# Tuning a minibinder against peptide deformylase

A tyrosine on a loop of bacterial peptide deformylase offers a binder both a flat ring to lean on and a hydroxyl to hydrogen-bond with. Elsewhere on the same face lie an isoleucine and patches of acidic side chains. This run mutated a 79-residue minibinder that docked across them. All structures were modelled and all effects on binding predicted from those models, with nothing measured.

Target: MEVMEYGEKVLRSETKKIEIFDQELKDLVSEMFQTCYDEIGVGLAAPQVGKSIKLFVISTPPEDDPDTDDRSKYFEEVFINPQIIEKKGSVVGEEGCLSVPGVYEKVKRAKFVRVKYFDIDGNEKEIEASGLLSRAIQHENDHLEGILFVDRLPGLKRELVKKRLDKEYGLV

Starting binder: SSEYLERAAEYLKDPEGRRLLEEAIDSLDETGKPSPEFEEYLKEEVKSRRMRQVLLSIAKHLLRLRRRARGEDGGDANQ

Predicted starting complex, target first:
Amino acid sequence: MEVMEYGEKVLRSETKKIEIFDQELKDLVSEMFQTCYDEIGVGLAAPQVGKSIKLFVISTPPEDDPDTDDRSKYFEEVFINPQIIEKKGSVVGEEGCLSVPGVYEKVKRAKFVRVKYFDIDGNEKEIEASGLLSRAIQHENDHLEGILFVDRLPGLKRELVKKRLDKEYGLV
Amino acid sequence: SSEYLERAAEYLKDPEGRRLLEEAIDSLDETGKPSPEFEEYLKEEVKSRRMRQVLLSIAKHLLRLRRRARGEDGGDANQ
């Protein structure tokens, strides 16, 4: 699937809850996992593929073989209508985004999150996450709120990065 | 232009990072996807999957900037 880049309106648009868990949704989720893997991302949100719905996927490599090209070894999970219900602690780490190629910045996130969501069959799920998974969930959930990771940069750096990106993407 | 090349070199920890980045830019099609031939080459040169992603992401960004500087995003600029 084509990945939407900085400046595309869909990345800032309101997202809607998913109410119908049908084959079209399953096909979309399958395509999103493939796109995320092919682009070597750790996550992909529906707005990044032009869909204004409350959906993201996570695809992370195994900790003991992080450079593997074997997709079957990846942790894969779909998050439908997600809700972060608990955040604890703070950690600064480097982030990038498939929608902002070539930009890598340190972002402060909660160290630990607890999230409620639905799986592809409409069953309610709840997980606790830390580390890369916690960071990825927070990053992808921001996309569902129209927030890009560059919006979370501290004060002056955020303004400088935004001004640069707005110019580079022809928005000013 | 050299800032992104230097970031690529630092990130890859490879003195050839500047050369690899230029080769990556040259391999990208109109959609920002590298040729299959370059993908195979890159897997041999850069074992880290994440580092390959960083290189290609930077290459795509730089290609977009170079095209804008030449006016190529504006339609029939090359004719």
């Amino acid at each position: 699937m084509e990945v939407m880049e900085y400046g595309e309106k869909v990345l800032r648009s309101e997202t809607k809850k998913i109410e119908i868990f049908d084959q079209e949704l399953k096909d979309l989720v399958s395509e999103m996992f493939q796109t995320c893997y092919d682009e070597i991302g750790v996550g992909l949100a529906a707005p990044q593929v032009g869909k204004s719905i409350k959906l993201f996927v996570i695809s992370t490599p195994p900790e003991d073989d992080p450079d593997t090209d074997d997709r079957s070894k990846y942790f894969e999970e779909v998050f439908i209508n997600p809700q972060i219900i608990e955040k604890k602690g703070s950690v600064v780490g480097e982030e990038g985004c498939l929608s902002v190629p070539g930009v890598y910045e340190k972002v402060k996130r909660a160290k630990f999150v607890r999230v409620k969501y639905f799986d592809i069959d409409g069953n309610e799920k709840e997980i606790e996450a830390s580390g890369l998974l916690s960071r990825a969930i927070q990053h992808e959930n921001d996309h569902l709120e129209g927030i890009l990771f560059v919006d979370r940069l501290p004060g002056l750096k955020r303004e400088l990065v935004k001004k640069r990106l707005d110019k580079e993407y022809g928005l000013v | 232009s050299s800032e992104y090349l230097e970031r690529a070199a630092e990130y890859l920890k490879d003195p050839e990072g500047r050369r690899l980045l230029e080769e990556a830019i040259d391999s990208l099609d109109e959609t920002g996807k590298p040729s299959p031939e370059f993908e195979e080459y890159l897997k041999e040169e850069v074992k880290s999957r994440r580092m390959r992603q960083v290189l290609l992401s930077i290459a795509k960004h730089l290609l977009r900037l170079r095209r804008r500087a030449r006016g190529e995003d504006g339609g029939d600029a090359n004719q």

The starting binder, the first lead, gripped mainly through helix 4. Its Val54 and Ser57 met that tyrosine, target Tyr104. One end of the helix faced target Ile40, Asp67 and Asp69, and the other faced target Glu168 and Tyr169. Every mutation below was made in the binder.

## 1. Lys47→Leu + Arg49→Gln + Arg68→Glu

Lys47, in a loop, grazed target Asp67. On helix 4, Arg49 lay against target Tyr37, Ile40 and Asp67, paired with Asp69 and hydrogen-bonded to Tyr74, while binder Arg68 held the backbone of target Glu168. Together, the mutations were predicted to yield a far looser binder than the starting design. No reliable pose emerged. Stripping positive charge from a surface facing acidic residues may have been the problem.

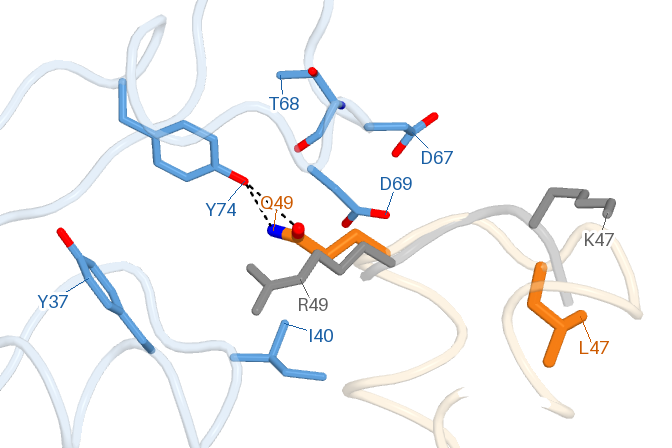
Arg49→Gln and Lys47→Leu, with old side chains in gray and new ones in orange, beside target residues in blue, including Ile40, Asp67 and Asp69. These views use one predicted model apiece and draw its polar contacts as dashes; some don't hold up in repeat predictions, and the text doesn't count them.

## 2. Tyr11→Asp + Arg49→Gln + Ser57→Val

Tyr11, on helix 1, had no lasting target contact. Arg49 engaged the target's acidic Asp67 loop, and binder Ser57 hydrogen-bonded to target Tyr104 and the Gly102 backbone. This combination was expected to weaken the complex greatly, and it could not be placed with confidence. Valine lacks serine's hydroxyl and glutamine lacks arginine's charge, so either loss could have contributed.

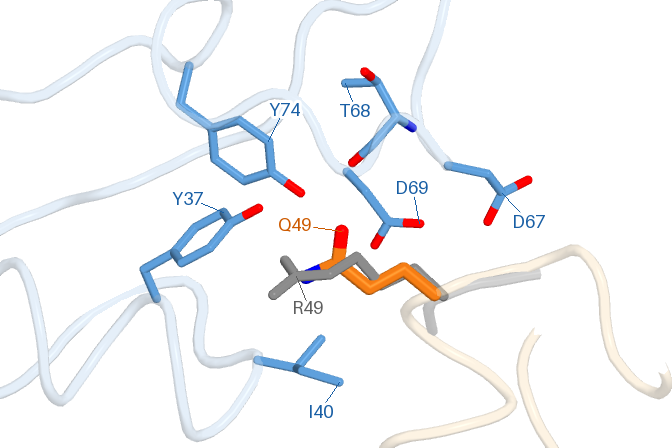
Arg49→Gln, laid onto the earlier pose, near target Ile40, Asp67, Asp69 and Tyr74.

## 3. Arg19→Glu + Leu20→Ala

Neither of these helix 2 residues touched the target steadily. In this variant, predicted recognition of the target was far better, and it became the current lead.

The new side chains made no steady contact either, but the pose shifted. Binder Ser2 gained a hydrogen bond to target Glu94, and binder Tyr4 settled against target Glu94 and Tyr104. Meanwhile, binder Ser48 lost its hydrogen bond to target Asp67, and binder Arg49 left target Tyr37. The benefit was presumably indirect, perhaps through better seating of the binder's N-terminus.

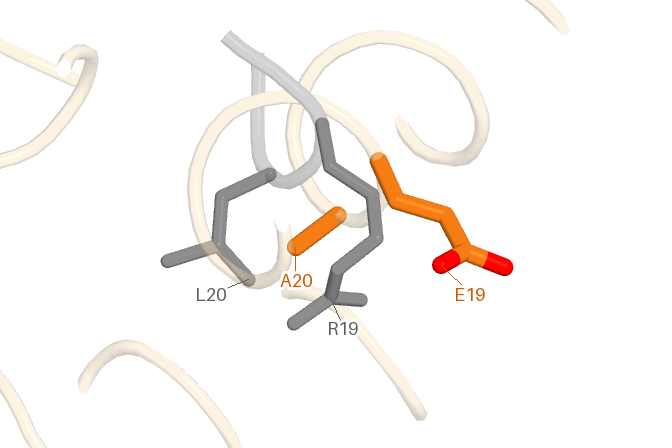
Arg19→Glu and Leu20→Ala, with the old binder laid onto the new pose and no target residue close enough to draw.

## 4. Asp76→Gly

Asp76 sat in the binder's tail without a regular partner on the target. The prediction for glycine here was strongly unfavorable. Gly76 found no partner either, but the pose moved and the contact exchanges of variant 3 were reversed. Losing the N-terminal contacts may account for the drop, though it is unclear why a tail mutation would cause that.

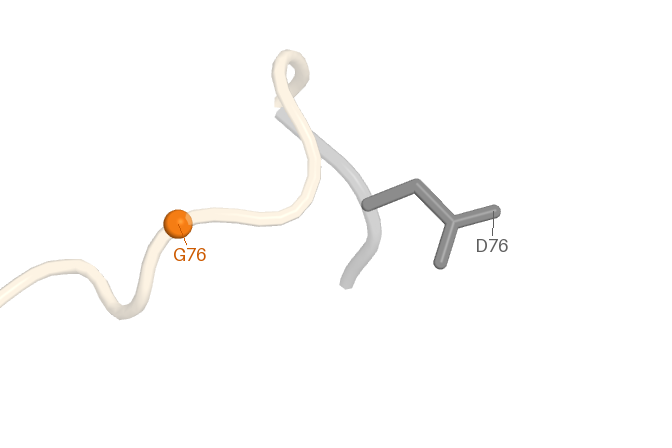
Asp76→Gly, with the old binder laid onto the new pose and no target residue in drawing range.

## 5. Glu3→Asn + Leu5→Phe + Arg68→Tyr

On helix 1, the Glu3 backbone hydrogen-bonded to target Glu94, and Leu5 rested on target Tyr104. Binder Arg68 now only brushed target Lys167 and Glu168. The modelled effect was to weaken binding sharply, leaving no dependable pose. The bulkier rings may have crowded the interface, but no single mutation could be blamed.

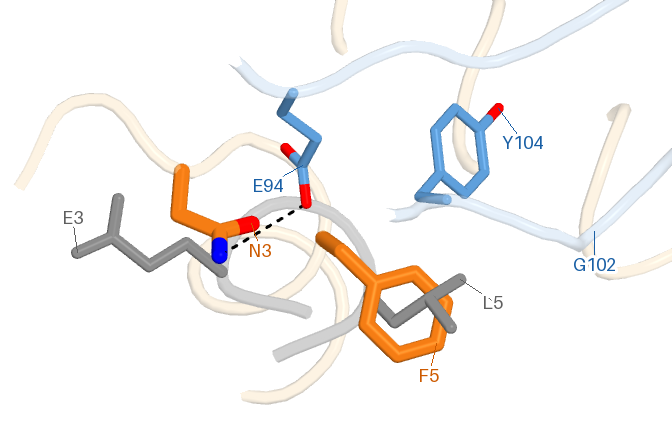
Leu5→Phe and Glu3→Asn beside target Glu94, Gly102 and Tyr104.

## 6. Arg50→Met + Arg64→Glu

On helix 4, Arg50 skimmed target Asp67, while Arg64 hydrogen-bonded to the backbone of target Glu168 and lay against Tyr169. The variant was predicted to be far less able to bind, and no convincing complex formed. Both mutations removed positive charge near acidic patches, although Arg64 had more to lose.

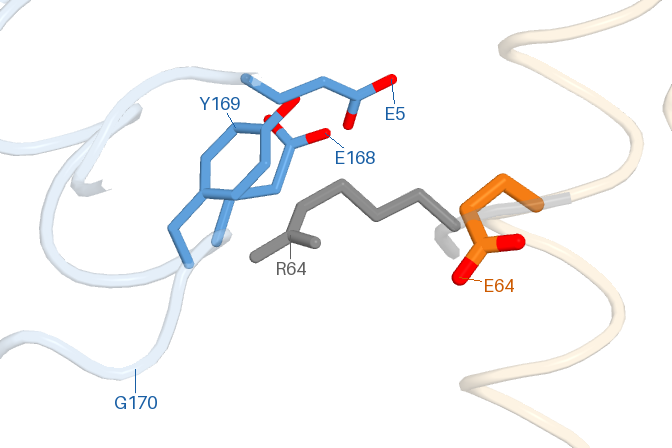
Arg64→Glu among target Glu5, Glu168, Tyr169 and Gly170.

## 7. Arg64→Glu

Here Arg64, the partner of target Glu168 and Tyr169, was changed alone. Applied to the current lead, this yielded a far looser binder in the prediction, again without a trustworthy pose. Arg64→Glu was therefore damaging by itself. Glutamate's side chain cannot donate arginine's hydrogen bond, and nearby target glutamates probably repelled it.

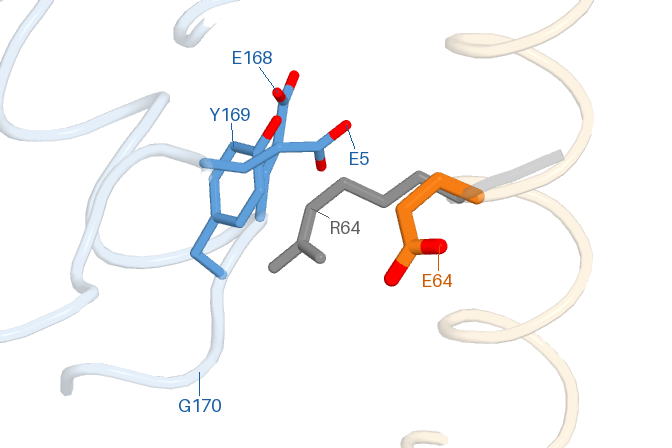
Arg64→Glu with target Glu5, Glu168 and Tyr169.

## 8. Tyr4→Leu

Tyr4 leaned on target Glu94 and Tyr104, and its backbone hydrogen-bonded to Glu94. Leucine was expected to leave the complex about as stable, and the current lead stayed. Leu4 kept the same contacts, which suggests that a sizeable nonpolar side chain was enough, without the ring or hydroxyl.

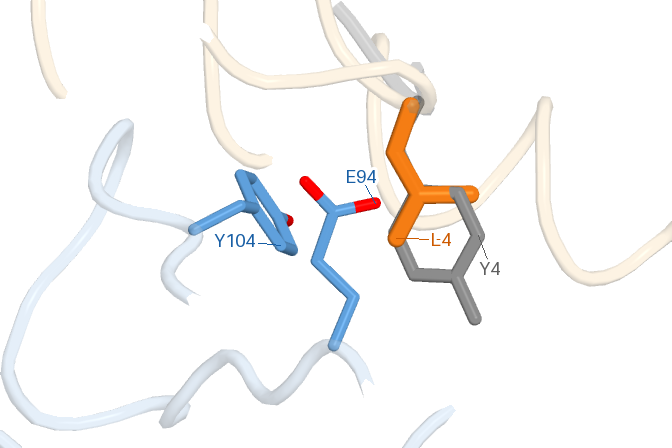
Tyr4→Leu against target Glu94 and Tyr104.

## 9. Lys47→Arg + Arg49→Lys + Arg68→His

Lys47 and Arg68 made only glancing contacts, whereas Arg49 nestled among target Ile40, Asp67 and Tyr74 and paired with Asp69. Predicted recognition was far poorer in this variant, which had no well-defined pose. Positions 47 and 49 stayed positive, so side-chain shape or the charge lost at 68 may have mattered.

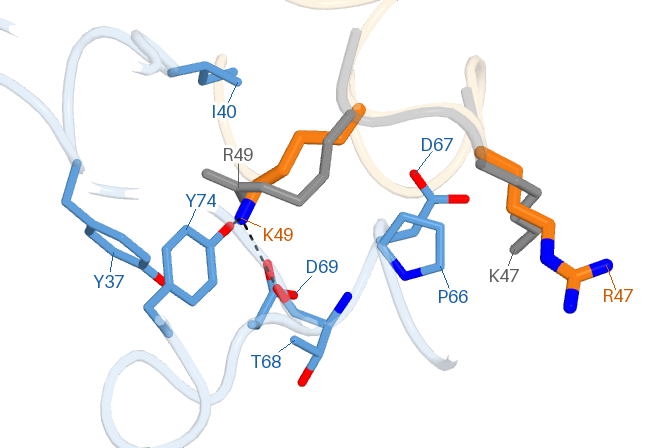
Arg49→Lys and Lys47→Arg near target Ile40, Asp67, Asp69 and Tyr74.

## 10. Arg49→Tyr

Arg49 combined packing against target Ile40 with a salt bridge to Asp69 and a hydrogen bond to Tyr74. Tyrosine was computed to be highly unfavorable, and the binder could not be reliably positioned. A rigid, neutral ring was probably a poor substitute for a flexible, charged chain.

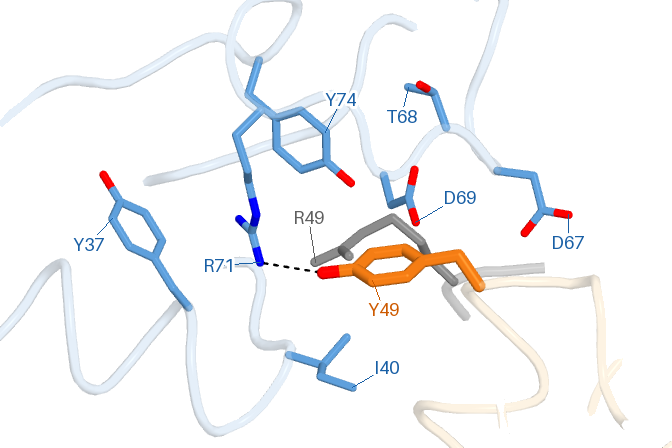
Arg49→Tyr among target Ile40, Asp67, Asp69, Arg71 and Tyr74.

## 11. Leu42→Ile + Arg49→Lys + Leu56→Phe

Leu42, on helix 3, just reached target Ile40. On helix 4, Arg49 held the target's acidic loop and Leu56 pressed against target Glu39. What these mutations did to predicted binding was weaken it greatly.

Lys49 kept much of arginine's network, but Ile42 and Phe56 had no steady contacts. Binder Tyr4 lost its packing, and binder Arg52 lost its salt bridge to target Asp69. Gains such as a bridge from binder Lys43 to that aspartate apparently did not compensate.

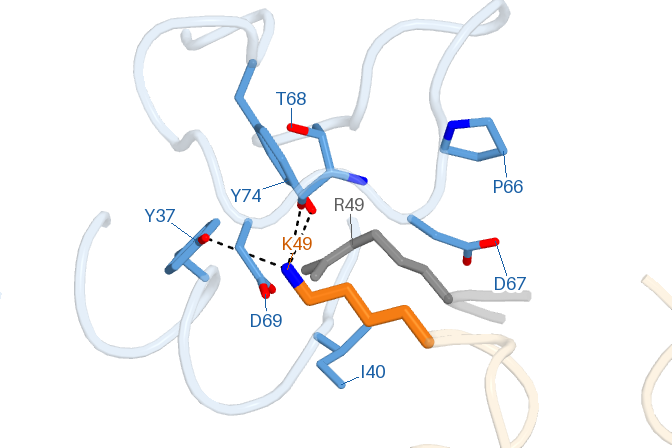
Arg49→Lys beside target Ile40, Asp67, Thr68, Asp69 and Tyr74.

## 12. Lys47→Glu + Gln53→Asn

Lys47 lightly touched target Asp67, and Gln53, on helix 4, spanned target Ile40 and Tyr104, hydrogen-bonding to the latter. The pair was predicted to leave the binder far less able to bind, with no credible pose. Asparagine may have been too short for that span, or the acidic loop may have repelled the new glutamate.

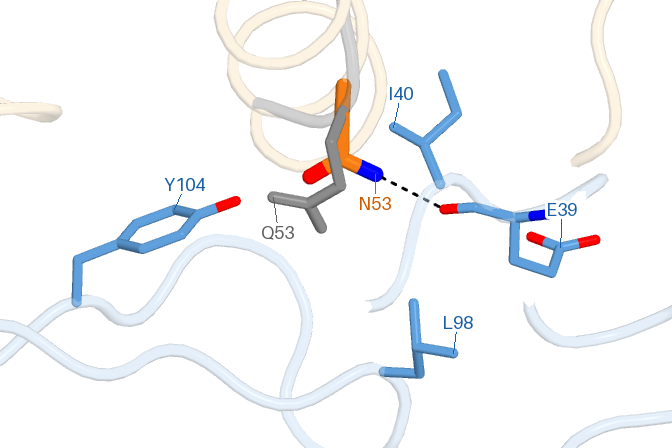
Gln53→Asn near target Glu39, Ile40, Leu98 and Tyr104.

## 13. Arg49→Lys

This mutation alone preserved the charge that Arg49 presented to target Asp69. It yielded a far looser modelled binder. Lys49 retained the salt bridge and the hydrogen bond to target Tyr74, and added one to the Thr68 backbone, but it no longer packed against Tyr74. Despite gains farther along helix 4, binder Tyr4, Arg52 and Leu56 each lost contacts. Arginine's broad, flat tip seemed to supply something that charge alone could not.

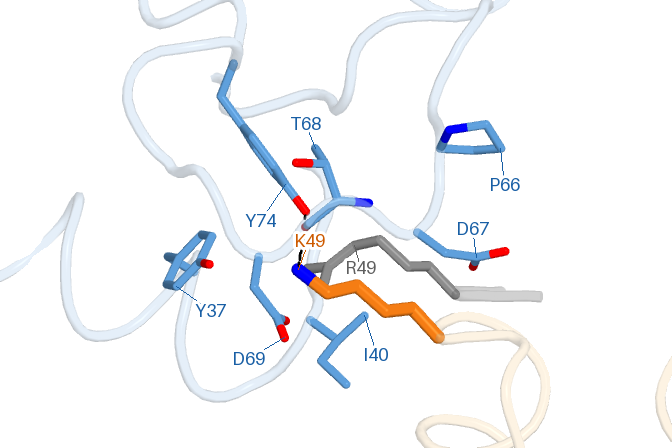
Arg49→Lys with target Ile40, Asp67, Thr68, Asp69 and Tyr74.

## 14. Leu5→Trp + Arg49→Phe

Leu5 lay on target Tyr104, and Arg49 sat between target Ile40 and the acidic loop. These mutations were expected to weaken the complex severely, and its geometry was uncertain. Phenylalanine could make none of arginine's polar side-chain contacts, and tryptophan may have been too large.

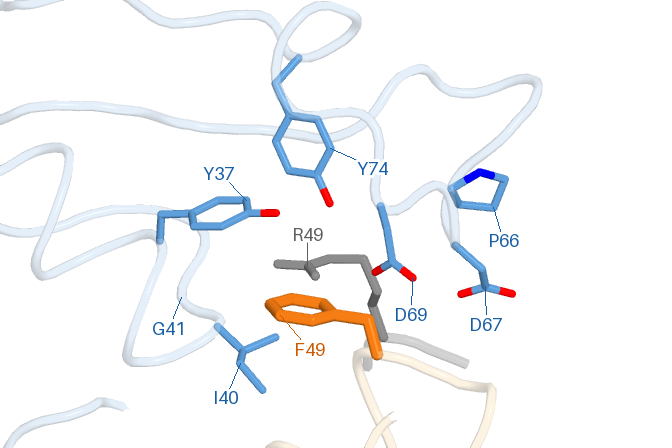
Arg49→Phe, laid onto the earlier pose, near target Ile40, Gly41, Asp67 and Tyr74.

## 15. Lys47→Asn + Ser48→Ala + Arg52→Gln

Loop residues Lys47 and Ser48 grazed target Asp67, while Arg52, on helix 4, formed a salt bridge with target Asp69. The computed verdict was strongly unfavorable, and no firm pose was found. Reduced positive charge opposite the acidic loop was a plausible cause.

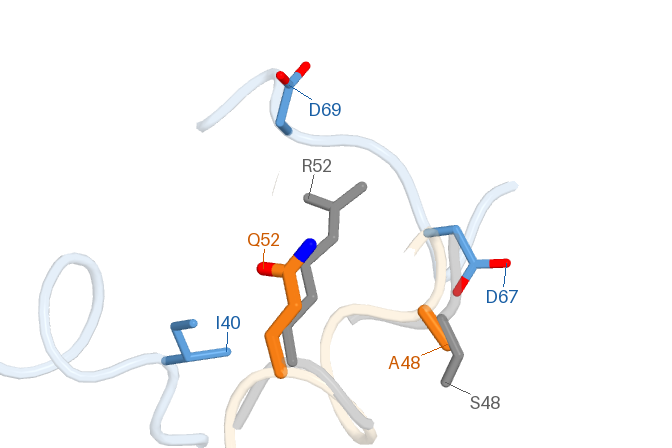
Arg52→Gln and Ser48→Ala beside target Ile40, Asp67 and Asp69.

## 16. Glu22→Gln

Glu22, on helix 2, had no persistent target contact. The predicted effect of neutralizing it was to strengthen binding, and this variant became the current lead.

Gln22 also stayed out of the interface. Binder Arg49 traded its salt bridge with target Asp69 for a hydrogen bond to the Gly41 backbone, and binder Arg52 gained one to the backbone of target Asp67. A less negative binder may have suited this acidic site, though no direct contact explained the gain.

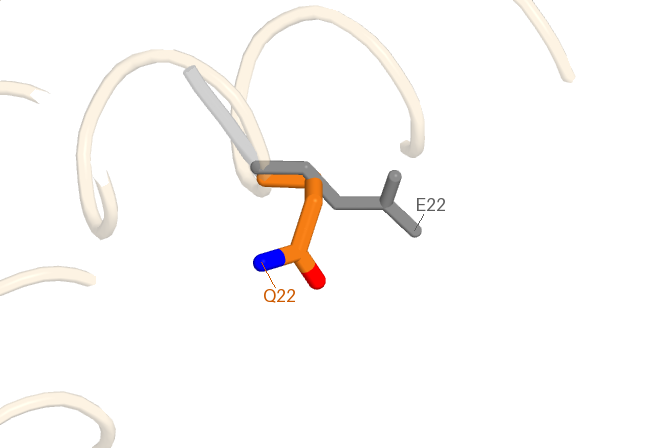
Glu22→Gln, with no target residue near enough to show.

## 17. Tyr4→Phe + Glu30→Lys + Asp76→Gly

Tyr4 rested against target Glu94 and Tyr104, while Glu30, on helix 2, and Asp76, in the tail, had no stable target contacts. This variant was predicted to be better able to bind and became the current lead.

Phe4 kept the packing and made a backbone hydrogen bond to target Glu94, and binder Arg49 gained a hydrogen bond to the backbone of target Ile40. The ring change or the more positive net charge could have helped. Since Asp76→Gly alone had done badly, its effect either depended on context or was outweighed here.

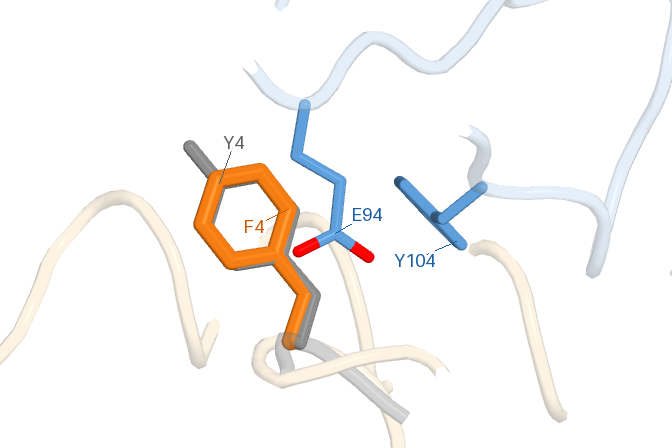
Tyr4→Phe against target Glu94 and Tyr104.

## The overall best design

Variant 17 was the overall best, carrying Tyr4→Phe + Arg19→Glu + Leu20→Ala + Glu22→Gln + Glu30→Lys + Asp76→Gly. It was predicted to bind far better than the start, through a confidently modelled interface.

Final binder: SSEFLERAAEYLKDPEGREALQEAIDSLDKTGKPSPEFEEYLKEEVKSRRMRQVLLSIAKHLLRLRRRARGEDGGGANQ

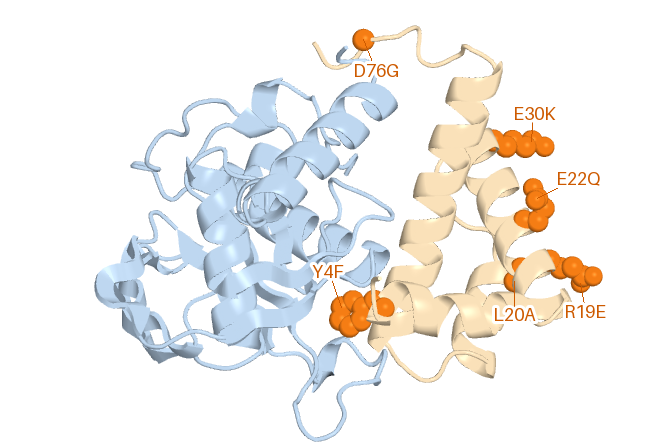
The whole final complex, with the target in pale blue, the binder in pale orange and side chains that differ from the start as orange spheres.

## What this target wants

The predictions favor a helix anchored by arginines. Binder position 49 wants arginine, which packed against target Ile40 and Tyr74 while hydrogen-bonding to the target backbone. Position 64 favors arginine over an acid beside target Glu168 and Tyr169. Binder Arg52 and Arg68 added hydrogen bonds to the target backbone, though neither was tested alone.

Around target Tyr104, the best model placed hydrogen-bonding side chains at binder positions 53 and 57 and nonpolar ones at 4, 5 and 54, with binder Ser2 bonding to target Glu94. Position 4 accommodated tyrosine, leucine or phenylalanine.

The predictions argue against lysine or aromatic rings at 49, glutamate at 64, and combinations that drain positive charge from the binding face. They favor keeping helix 4 intact and exploring helix 2, where mutations improved modelled binding without steadily touching the target.